Biochemist: The target is a conserved membrane family protein from Mycobacteroides abscessus, possibly just one domain of it, and the binder is a nanobody.

Target: MSPKGAPKLPSFAPKHVVYMVFGESAGTGTLTYLDVDSRPHRVDFTTLPWTHEEVTTRTSMLANLMAQSTGDELGCRIIVNGEVRDEQVQSREQGSVACKVKSA

Starting nanobody: QVQLQESGGGLVQPGGSLRLSCIASGRTDGLIMLGWFRQVPGKERTFVSGILVSFDTTYYVNSVKGRFTISRDRAKNTVYLQMNSLKPEDTAVYYCAAQQRGQDFSYWGQGTQVTVSS

Here is the predicted structure of the unmutated complex.
């Protein structure tokens, strides 16, 4: 067993949940994401990629990202601490995508 | 309140290489992504490559995958774009760009010209 003379380890490490919406021919659109408190936020975008980071010390959060665009190439991705946990791509004109990580 | 300054553009033959640099200064603590866009006259700027500030995860458009590499030096607040196997269609003004959390890319450098021609 290790000695206990060292400072306490932190009780948690920050979790970084990154939302990304991407697409080379997606045009403009709108997206909705959930923040760390599960509150929805709506964003209109004209340039992709769009990237947003939520930082939390909780053990988990519900990560949800939905997007819709005027073009024909649209994707979403949720990255947790640098690891891609969900990714969806849609090629339909005026299509939509949804990404979710239940316990990010 | 972020200033971006690109360098490294120039004239190169097809198949050649260039390395672009972008120094970021000012209040950089709210940035989520650094990246490169390019613009051909008469067309909109288009995304080329980006790097996430938190974990250095990288992204590329398909037309440059395998040829371009984005990287950064955190100590120097500098992002790089190594461009190899350059083609005439890579000719453009390249802009360094920065994105704050929850926003579109809103900080831009002045651009550096890359010309690939025989």
């Amino acid at each position: 067993m290790s000695p206990k003379g060292a400072p306490k380890l932190p009780s948690f490490a920050p979790k970084h949940v990154v939302y990304m919406v991407f697409g080379e021919s997606a045009g403009t659109g709108t997206l909705t994401y959930l923040d760390v408190d599960s509150r929805p936020h709506r964003v209109d975008f004209t340039t992709l990629p769009w990237t947003h980071e939520e930082v939390t010390t909780r053990t988990s959060m519900l990560a949800n990202l939905m997007a819709q665009s005027t073009g024909d190439e649209l994707g979403c991705r949720i990255i947790v601490n640098g690891e891609v946990r969900d990714e969806q791509v849609q090629s339909r004109e005026q299509g939509s995508v949804a990404c979710k990580v239940k316990s990010a | 309140q972020v200033q971006l300054q690109e360098s490294g553009g120039g004239l190169v033959q097809p198949g050649g290489s260039l390395r672009l640099s972008c120094i970021a200064s000012g209040r950089t603590d709210g940035l989520i992504m650094l990246g490169w866009f390019r613009q051909v006259p008469g067309k909109e700027r288009t995304f080329v490559s980006g790097i996430l500030v938190s974990f250095d995860t990288t992204y590329y458009v398909n037309s440059v995958k395998g040829r371009f590499t984005i990287s950064r030096d955190r100590a120097k607040n500098t992002v790089y774009l190594q461009m190899n196997s350059l083609k005439p269609e890579d000719t453009a003004v390249y802009y360094c760009a920065a994105q704050q959390r929850g926003q579109d890319f809103s900080y831009w450098g002045q651009g550096t010209q890359v010309t690939v021609s025989s």

Where is the site?

Structural biologist: On a set of target strands, around Val18, Met20, Thr51 and Ile79, and their neighbouring loops. The nanobody approaches mainly with CDR2, helped by CDR1, CDR3 and the framework. Numbering is sequential along each chain, not an antibody scheme. All structures and binding changes here come from a model's assessment of each interface, not from measurement.

Biochemist: Taking the starting design as the baseline, how does the Ile32Tyr/Leu52Arg mutant compare?

Structural biologist: It is predicted to bind far more weakly. In the baseline, Ile32 in CDR1 lies against the target's Thr51, His52 and Glu53, and Leu52 in CDR2 against its Val18. The mutant has no reliable placement. Added bulk or a charge beside valine could be responsible, but the edits can't be separated.

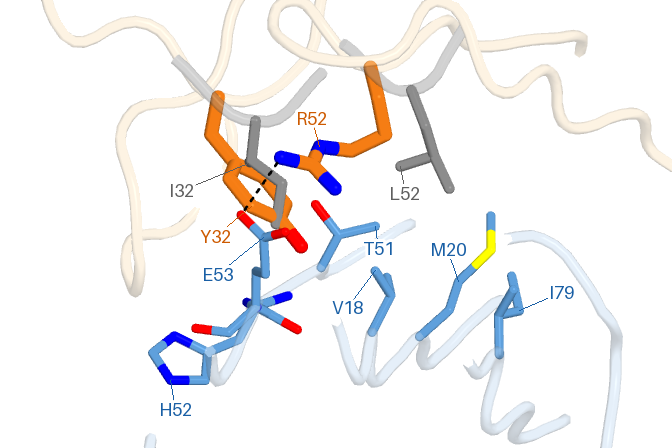
Ile32Tyr/Leu52Arg near target Val18, Thr51, His52 and Glu53, with old side chains gray, new ones orange and target residues blue. Here and below, any dashes link polar atoms that lie close in one sampled model; the discussion ignores those that don't recur across predictions.

Biochemist: Is Gln103Gly expected to increase affinity?

Structural biologist: Yes, an increase is expected, and it becomes the baseline. This CDR3 position only grazes the target's Thr51 before and after, so contacts don't explain the gain. Glycine may let the loop settle more easily.

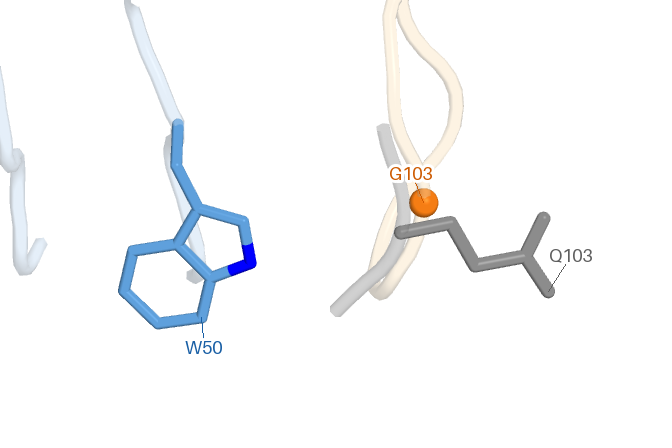
Gln103Gly beside target Trp50.

Biochemist: What does Leu52Ala do to affinity?

Structural biologist: It sharply reduces predicted affinity, and no convincing complex emerges. Alanine is probably too short to cover the target's Val18 as leucine does, leaving a gap between hydrophobic surfaces.

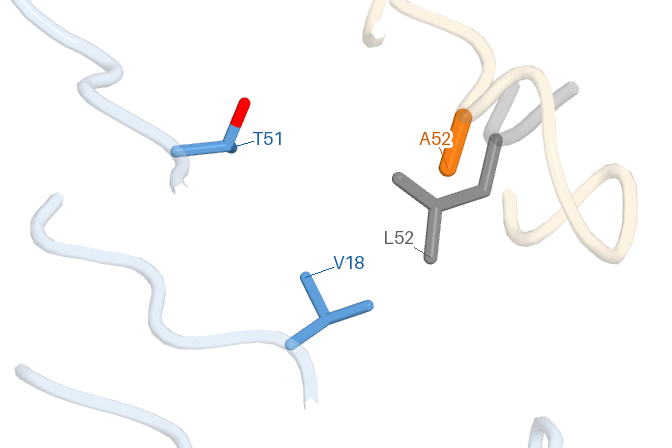
Leu52Ala near target Val18 and Thr51.

Biochemist: How does Thr57Tyr bind compared with the baseline?

Structural biologist: More tightly, in the model, so we keep it. In CDR2, threonine's hydrogen bond to the backbone of target Gly82 gives way to a ring lying against Arg77, Ile79 and Val84. The binder's Tyr59 also gains target Phe22 and Pro49. That broader nonpolar cover seems to outweigh the contacts lost by CDR3's Gln99 and Phe105.

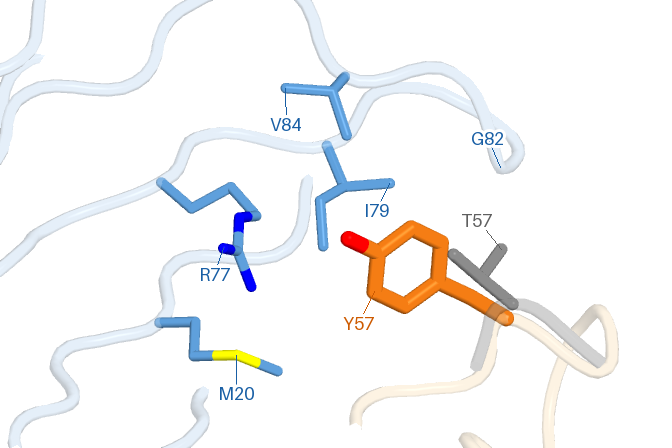
Thr57Tyr with target Arg77, Ile79, Gly82 and Val84.

Biochemist: Should Leu52Phe increase affinity?

Structural biologist: No, a decrease is expected. The ring keeps the target's Val18 and adds Thr51, but the binder's Lys65 now sits near target Arg77, pairing like charges. Given the alanine result, I infer that leucine is about the size this spot accommodates.

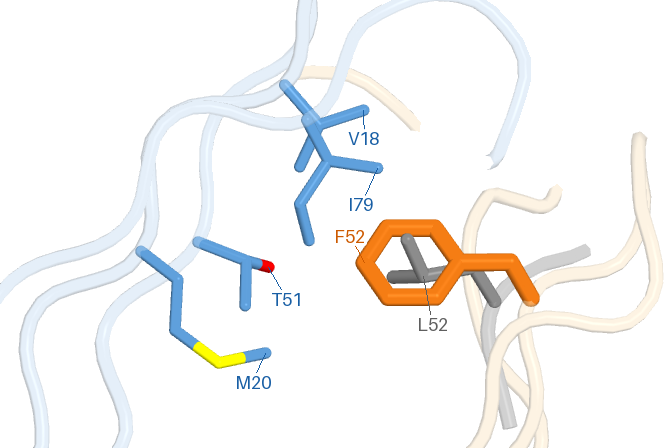
Leu52Phe near target Val18, Met20, Thr51 and Ile79.

Biochemist: What effect does Ile32Phe have?

Structural biologist: It leaves predicted affinity about the same, and isoleucine stays. Phenylalanine keeps the target's Thr51, His52 and Glu53 and reaches Val18. The binder's Gln99 gains a hydrogen bond to Thr51 while its Ser54 loses one to Glu53, so the changes may cancel.

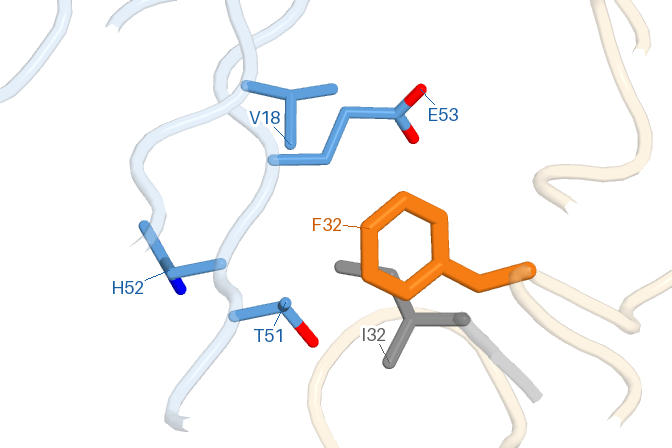
Ile32Phe with target Val18, Thr51, His52 and Glu53.

Biochemist: Describe the binding of Tyr57Phe/Tyr59Gly.

Structural biologist: It is modelled as far weaker than the baseline's, with no dependable pose. Tyr57 loses only its hydroxyl, but position 59 loses the whole ring that covers the target's Met20, Phe22, Pro49 and Arg77. I suspect the missing ring, though this pair can't establish that.

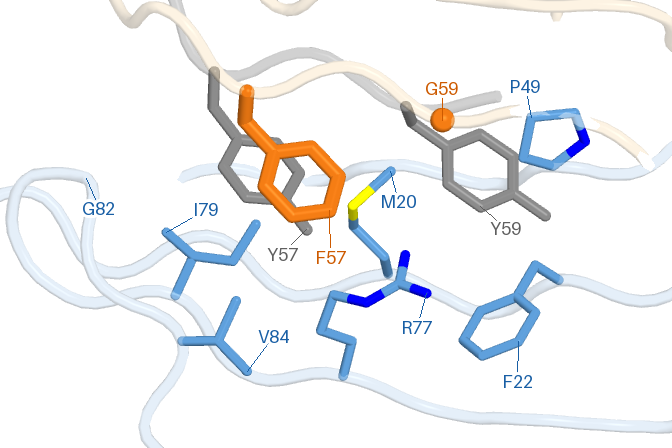
Tyr57Phe/Tyr59Gly near target Met20, Phe22, Pro49, Arg77, Ile79 and Val84.

Biochemist: Is an increase expected from Tyr59Arg?

Structural biologist: No, a large decrease is expected, and the model can't place the binder with confidence. Arginine would bring a positive charge to a mostly hydrophobic patch beside the target's own Arg77, probably combining poor packing with repulsion.

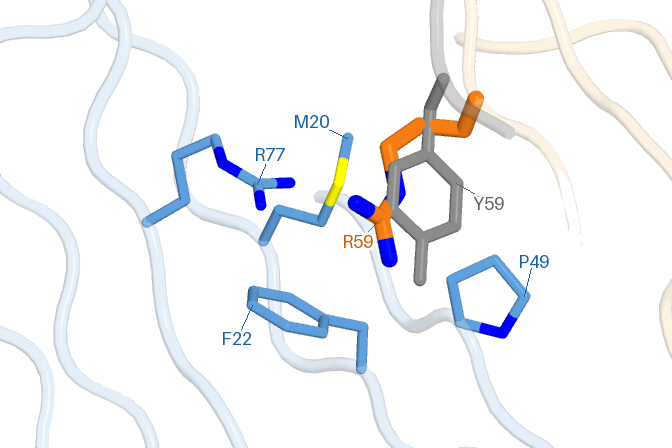
Tyr59Arg near target Met20, Phe22, Pro49 and Arg77.

Biochemist: What does Gln99His do?

Structural biologist: It reduces predicted affinity. Glutamine hardly meets the target's Thr51, whereas histidine hydrogen-bonds to its backbone and side chain and rests against Trp50. However, the binder's Tyr59 loses target Met20 and Pro49, so a local gain in CDR3 may come at CDR2's expense.

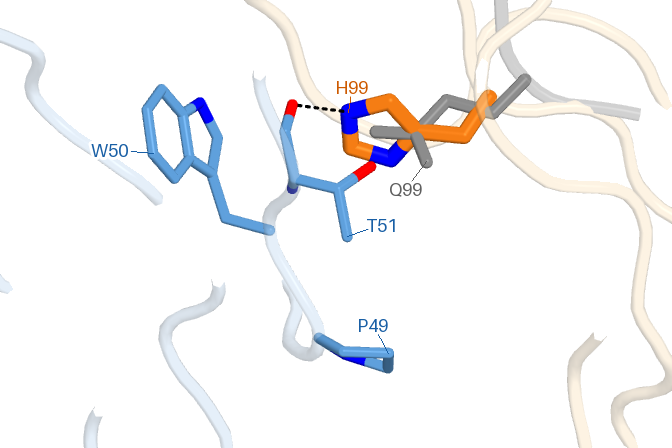
Gln99His with target Pro49, Trp50 and Thr51.

Biochemist: How does the Tyr57Asp mutant compare?

Structural biologist: It is predicted to bind far more weakly, with no trustworthy pose. Aspartate might in principle pair with the target's Arg77, but a short, charged side chain is a poor substitute for a ring over Ile79 and Val84.

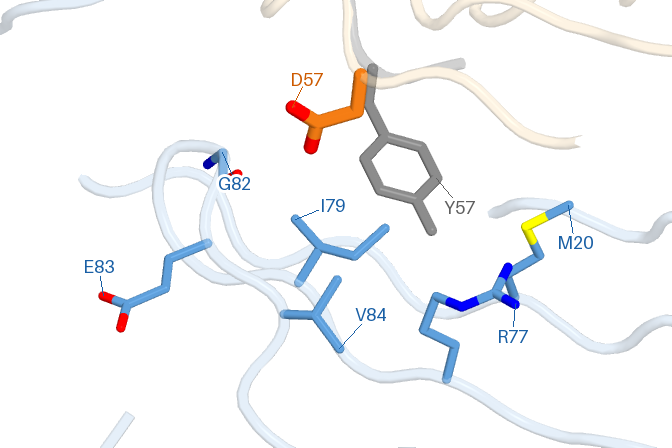
Tyr57Asp near target Arg77, Ile79, Glu83 and Val84.

Biochemist: Would Gln99Gly be expected to raise affinity?

Structural biologist: No, little change is expected, and glutamine stays. Its marginal contact with the target's Thr51 disappears, suggesting that the side chain contributes little in this baseline.

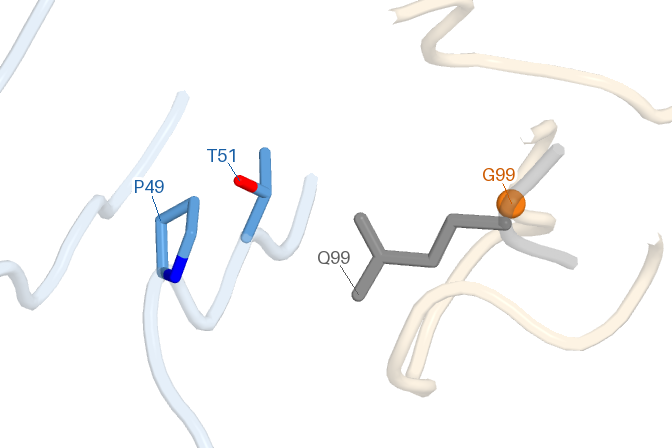
Gln99Gly near target Pro49 and Thr51.

Biochemist: What does Ile32Thr/Phe55Leu do to affinity?

Structural biologist: It raises predicted affinity, and both edits enter the baseline. Thr32 gives up the target's His52 and Glu53 but hydrogen-bonds to Thr51. Leu55, in CDR2, keeps target His16 and Asn81 while losing Val18 and Gly82. Elsewhere, the binder's Phe37 reaches target Thr47, Leu52 reaches Thr51, and Gln99 bonds to the Pro49 backbone. This mutant alone can't apportion the credit.

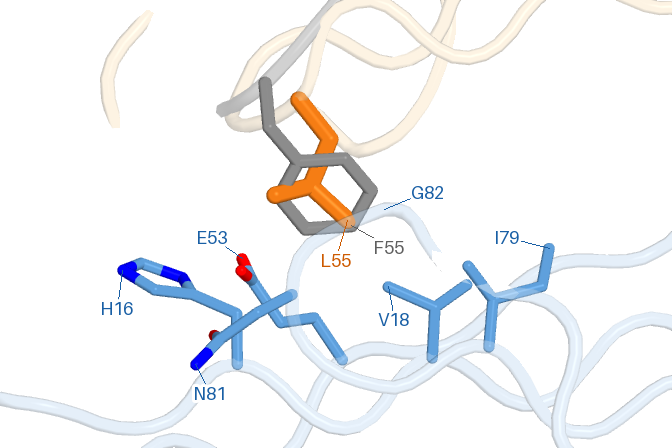
Phe55Leu with target His16, Val18, Ile79, Asn81 and Gly82.

Biochemist: How does Thr32Leu bind relative to that?

Structural biologist: More weakly, by prediction. Leucine touches the target's Thr51, His52 and Glu53 but cannot hydrogen-bond to Thr51, and the new contacts from the binder's Phe37, Leu52 and Gln99 vanish. A small hydroxyl-bearing residue seems to seat the binder better than a larger hydrophobic one.

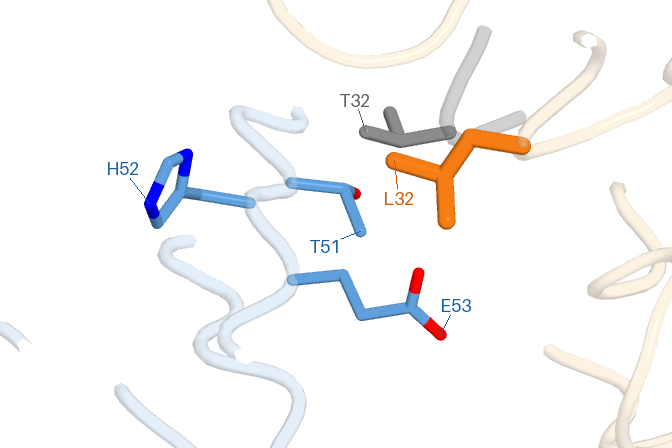
Thr32Leu with target Thr51, His52 and Glu53.

Biochemist: Is Tyr59Asp expected to strengthen binding?

Structural biologist: No, it is expected to weaken it. Aspartate forms a salt bridge with the target's Arg77 but abandons Met20, Phe22 and Pro49, and the binder's Gly102 loses a backbone hydrogen bond to target Trp50. Complementary charge apparently can't replace the ring's packing.

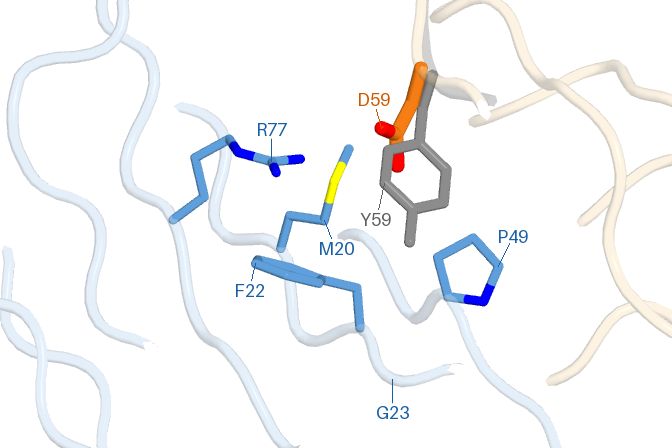
Tyr59Asp with target Met20, Phe22, Pro49 and Arg77.

Biochemist: What is the effect of Gln99Ile/Arg101Met?

Structural biologist: It greatly reduces predicted affinity. In this baseline, Gln99 hydrogen-bonds to the target's Pro49 and Thr51, while Arg101, also in CDR3, lies against His52 and forms a salt bridge with Glu53. Isoleucine only brushes the target, and methionine makes no lasting contact. The binder's Thr32 loses its hydrogen bond too. Either edit could be responsible.

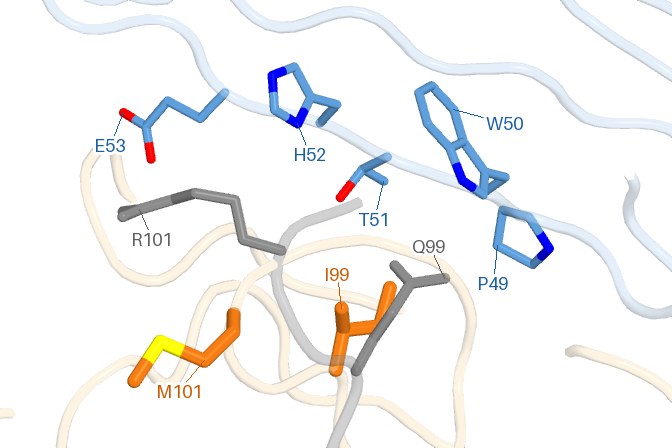
Gln99Ile/Arg101Met near target Pro49, Trp50, Thr51, His52 and Glu53.

Biochemist: How does Leu55Tyr compare with the baseline?

Structural biologist: It is predicted to bind about equally well, so leucine stays. Tyrosine adds the target's Val18, Ile79 and Gly82 and hydrogen-bonds to the backbones of His16 and Asn81. The contacts don't explain why this brings no gain, though removing water from the hydroxyl may carry a cost.

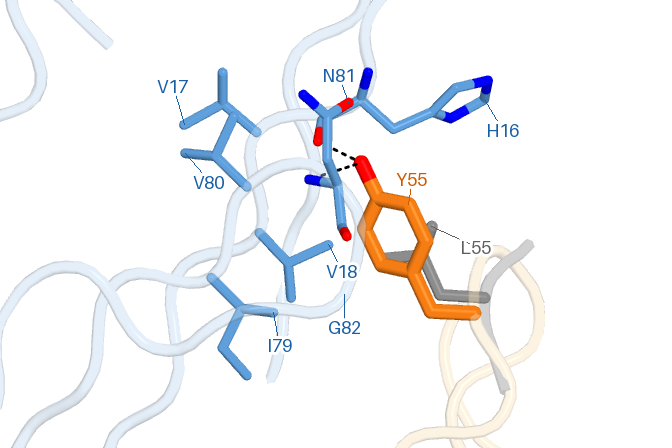
Leu55Tyr with target His16, Val18, Ile79, Asn81 and Gly82.

Biochemist: Do you expect an increase from Leu55Phe?

Structural biologist: Yes, an increase is expected, and phenylalanine returns to the baseline. It covers the same target residues as tyrosine, with no hydroxyl to bury. This mutant also isolates Ile32Thr: threonine with Phe55 outperforms the earlier pair of edits, so that gain is attributable to threonine.

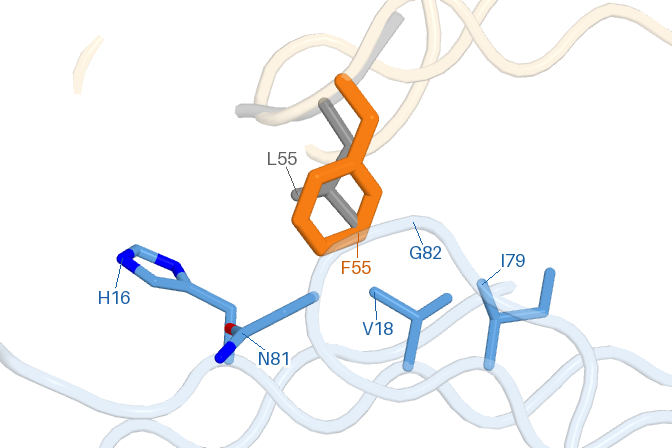
Leu55Phe with target His16, Val18, Ile79, Asn81 and Gly82.

Biochemist: What does Gln99Leu do to affinity?

Structural biologist: It lowers predicted affinity steeply. Leucine still touches the target's Trp50 and Thr51, but cannot reproduce glutamine's hydrogen bonds to Pro49 and Thr51. The binder's Thr32 and Gly102 also lose contacts. Glutamine looked dispensable earlier, so its amide seems to matter once Thr32 is present and those bonds have formed.

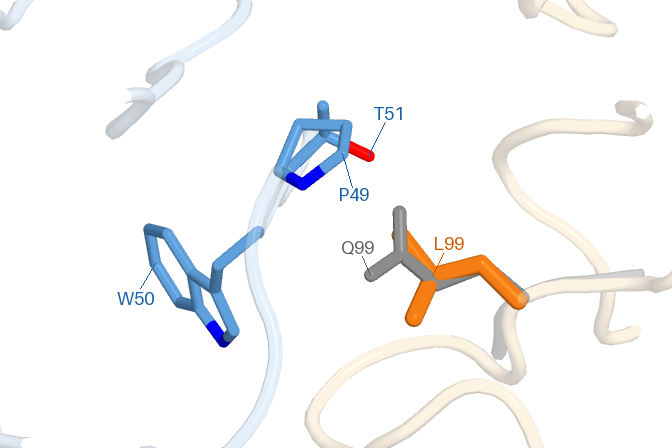
Gln99Leu with target Pro49, Trp50 and Thr51.

Biochemist: And how does Arg101Ser bind?

Structural biologist: More tightly than the baseline, in the prediction, and it is kept. Here arginine hydrogen-bonds to the backbone of target Glu53, with no salt bridge. Serine preserves that bond and adds one to His52, while the binder's Gly102 gains a backbone-to-backbone bond with target Thr51. The smaller side chain may let CDR3 lie closer to the strand.

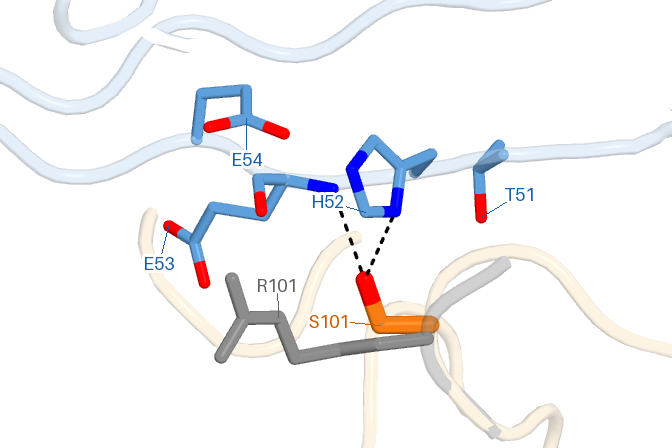
Arg101Ser with target Thr51, His52, Glu53 and Glu54.

Biochemist: Which design is best overall?

Structural biologist: That last one, carrying Ile32Thr/Thr57Tyr/Arg101Ser/Gln103Gly. Its interface is confidently modelled, and it is predicted to bind far better than the starting nanobody.

Final nanobody: QVQLQESGGGLVQPGGSLRLSCIASGRTDGLTMLGWFRQVPGKERTFVSGILVSFDYTYYVNSVKGRFTISRDRAKNTVYLQMNSLKPEDTAVYYCAAQQSGGDFSYWGQGTQVTVSS

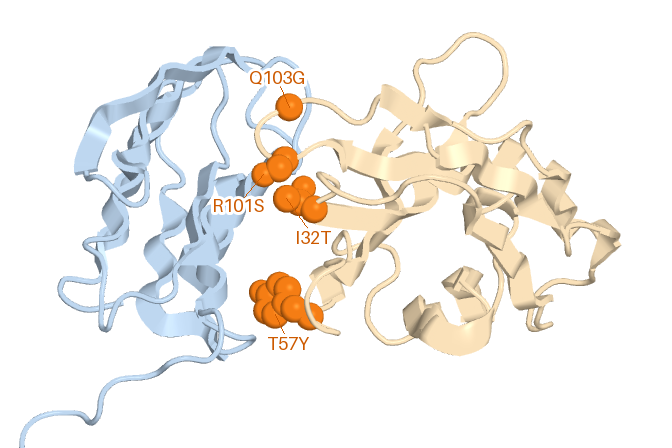
The whole final complex, with the target pale blue, the binder pale orange and side chains that differ from the start as orange spheres.

Biochemist: So what does this target want from a binder?

Structural biologist: The predictions favor hydrophobic cover from CDR2 alongside hydrogen bonding from CDR1 and CDR3. CDR2 does best with a medium-sized leucine at 52 against the target's Val18, phenylalanine at 55 between His16 and Ile79, tyrosine at 57 over Ile79 and Val84, and tyrosine at 59 over Met20, Phe22 and Pro49.

Along the target's Pro49 to Glu53 stretch, they favor polar side chains on the binder: threonine at 32, glutamine at 99 and serine at 101, with Gly102 bonding through its backbone and glycine at 103. The binder's Phe47, Ser54, Val61 and Asn62 also make contact, but are untested.

The predictions argue against shrinking or enlarging Leu52, replacing Tyr57 or Tyr59 with charged residues, and putting hydrophobic side chains at 32 or 99 once their hydrogen bonds are established. Extra contacts at one position are no guarantee of a gain, especially when others are lost elsewhere.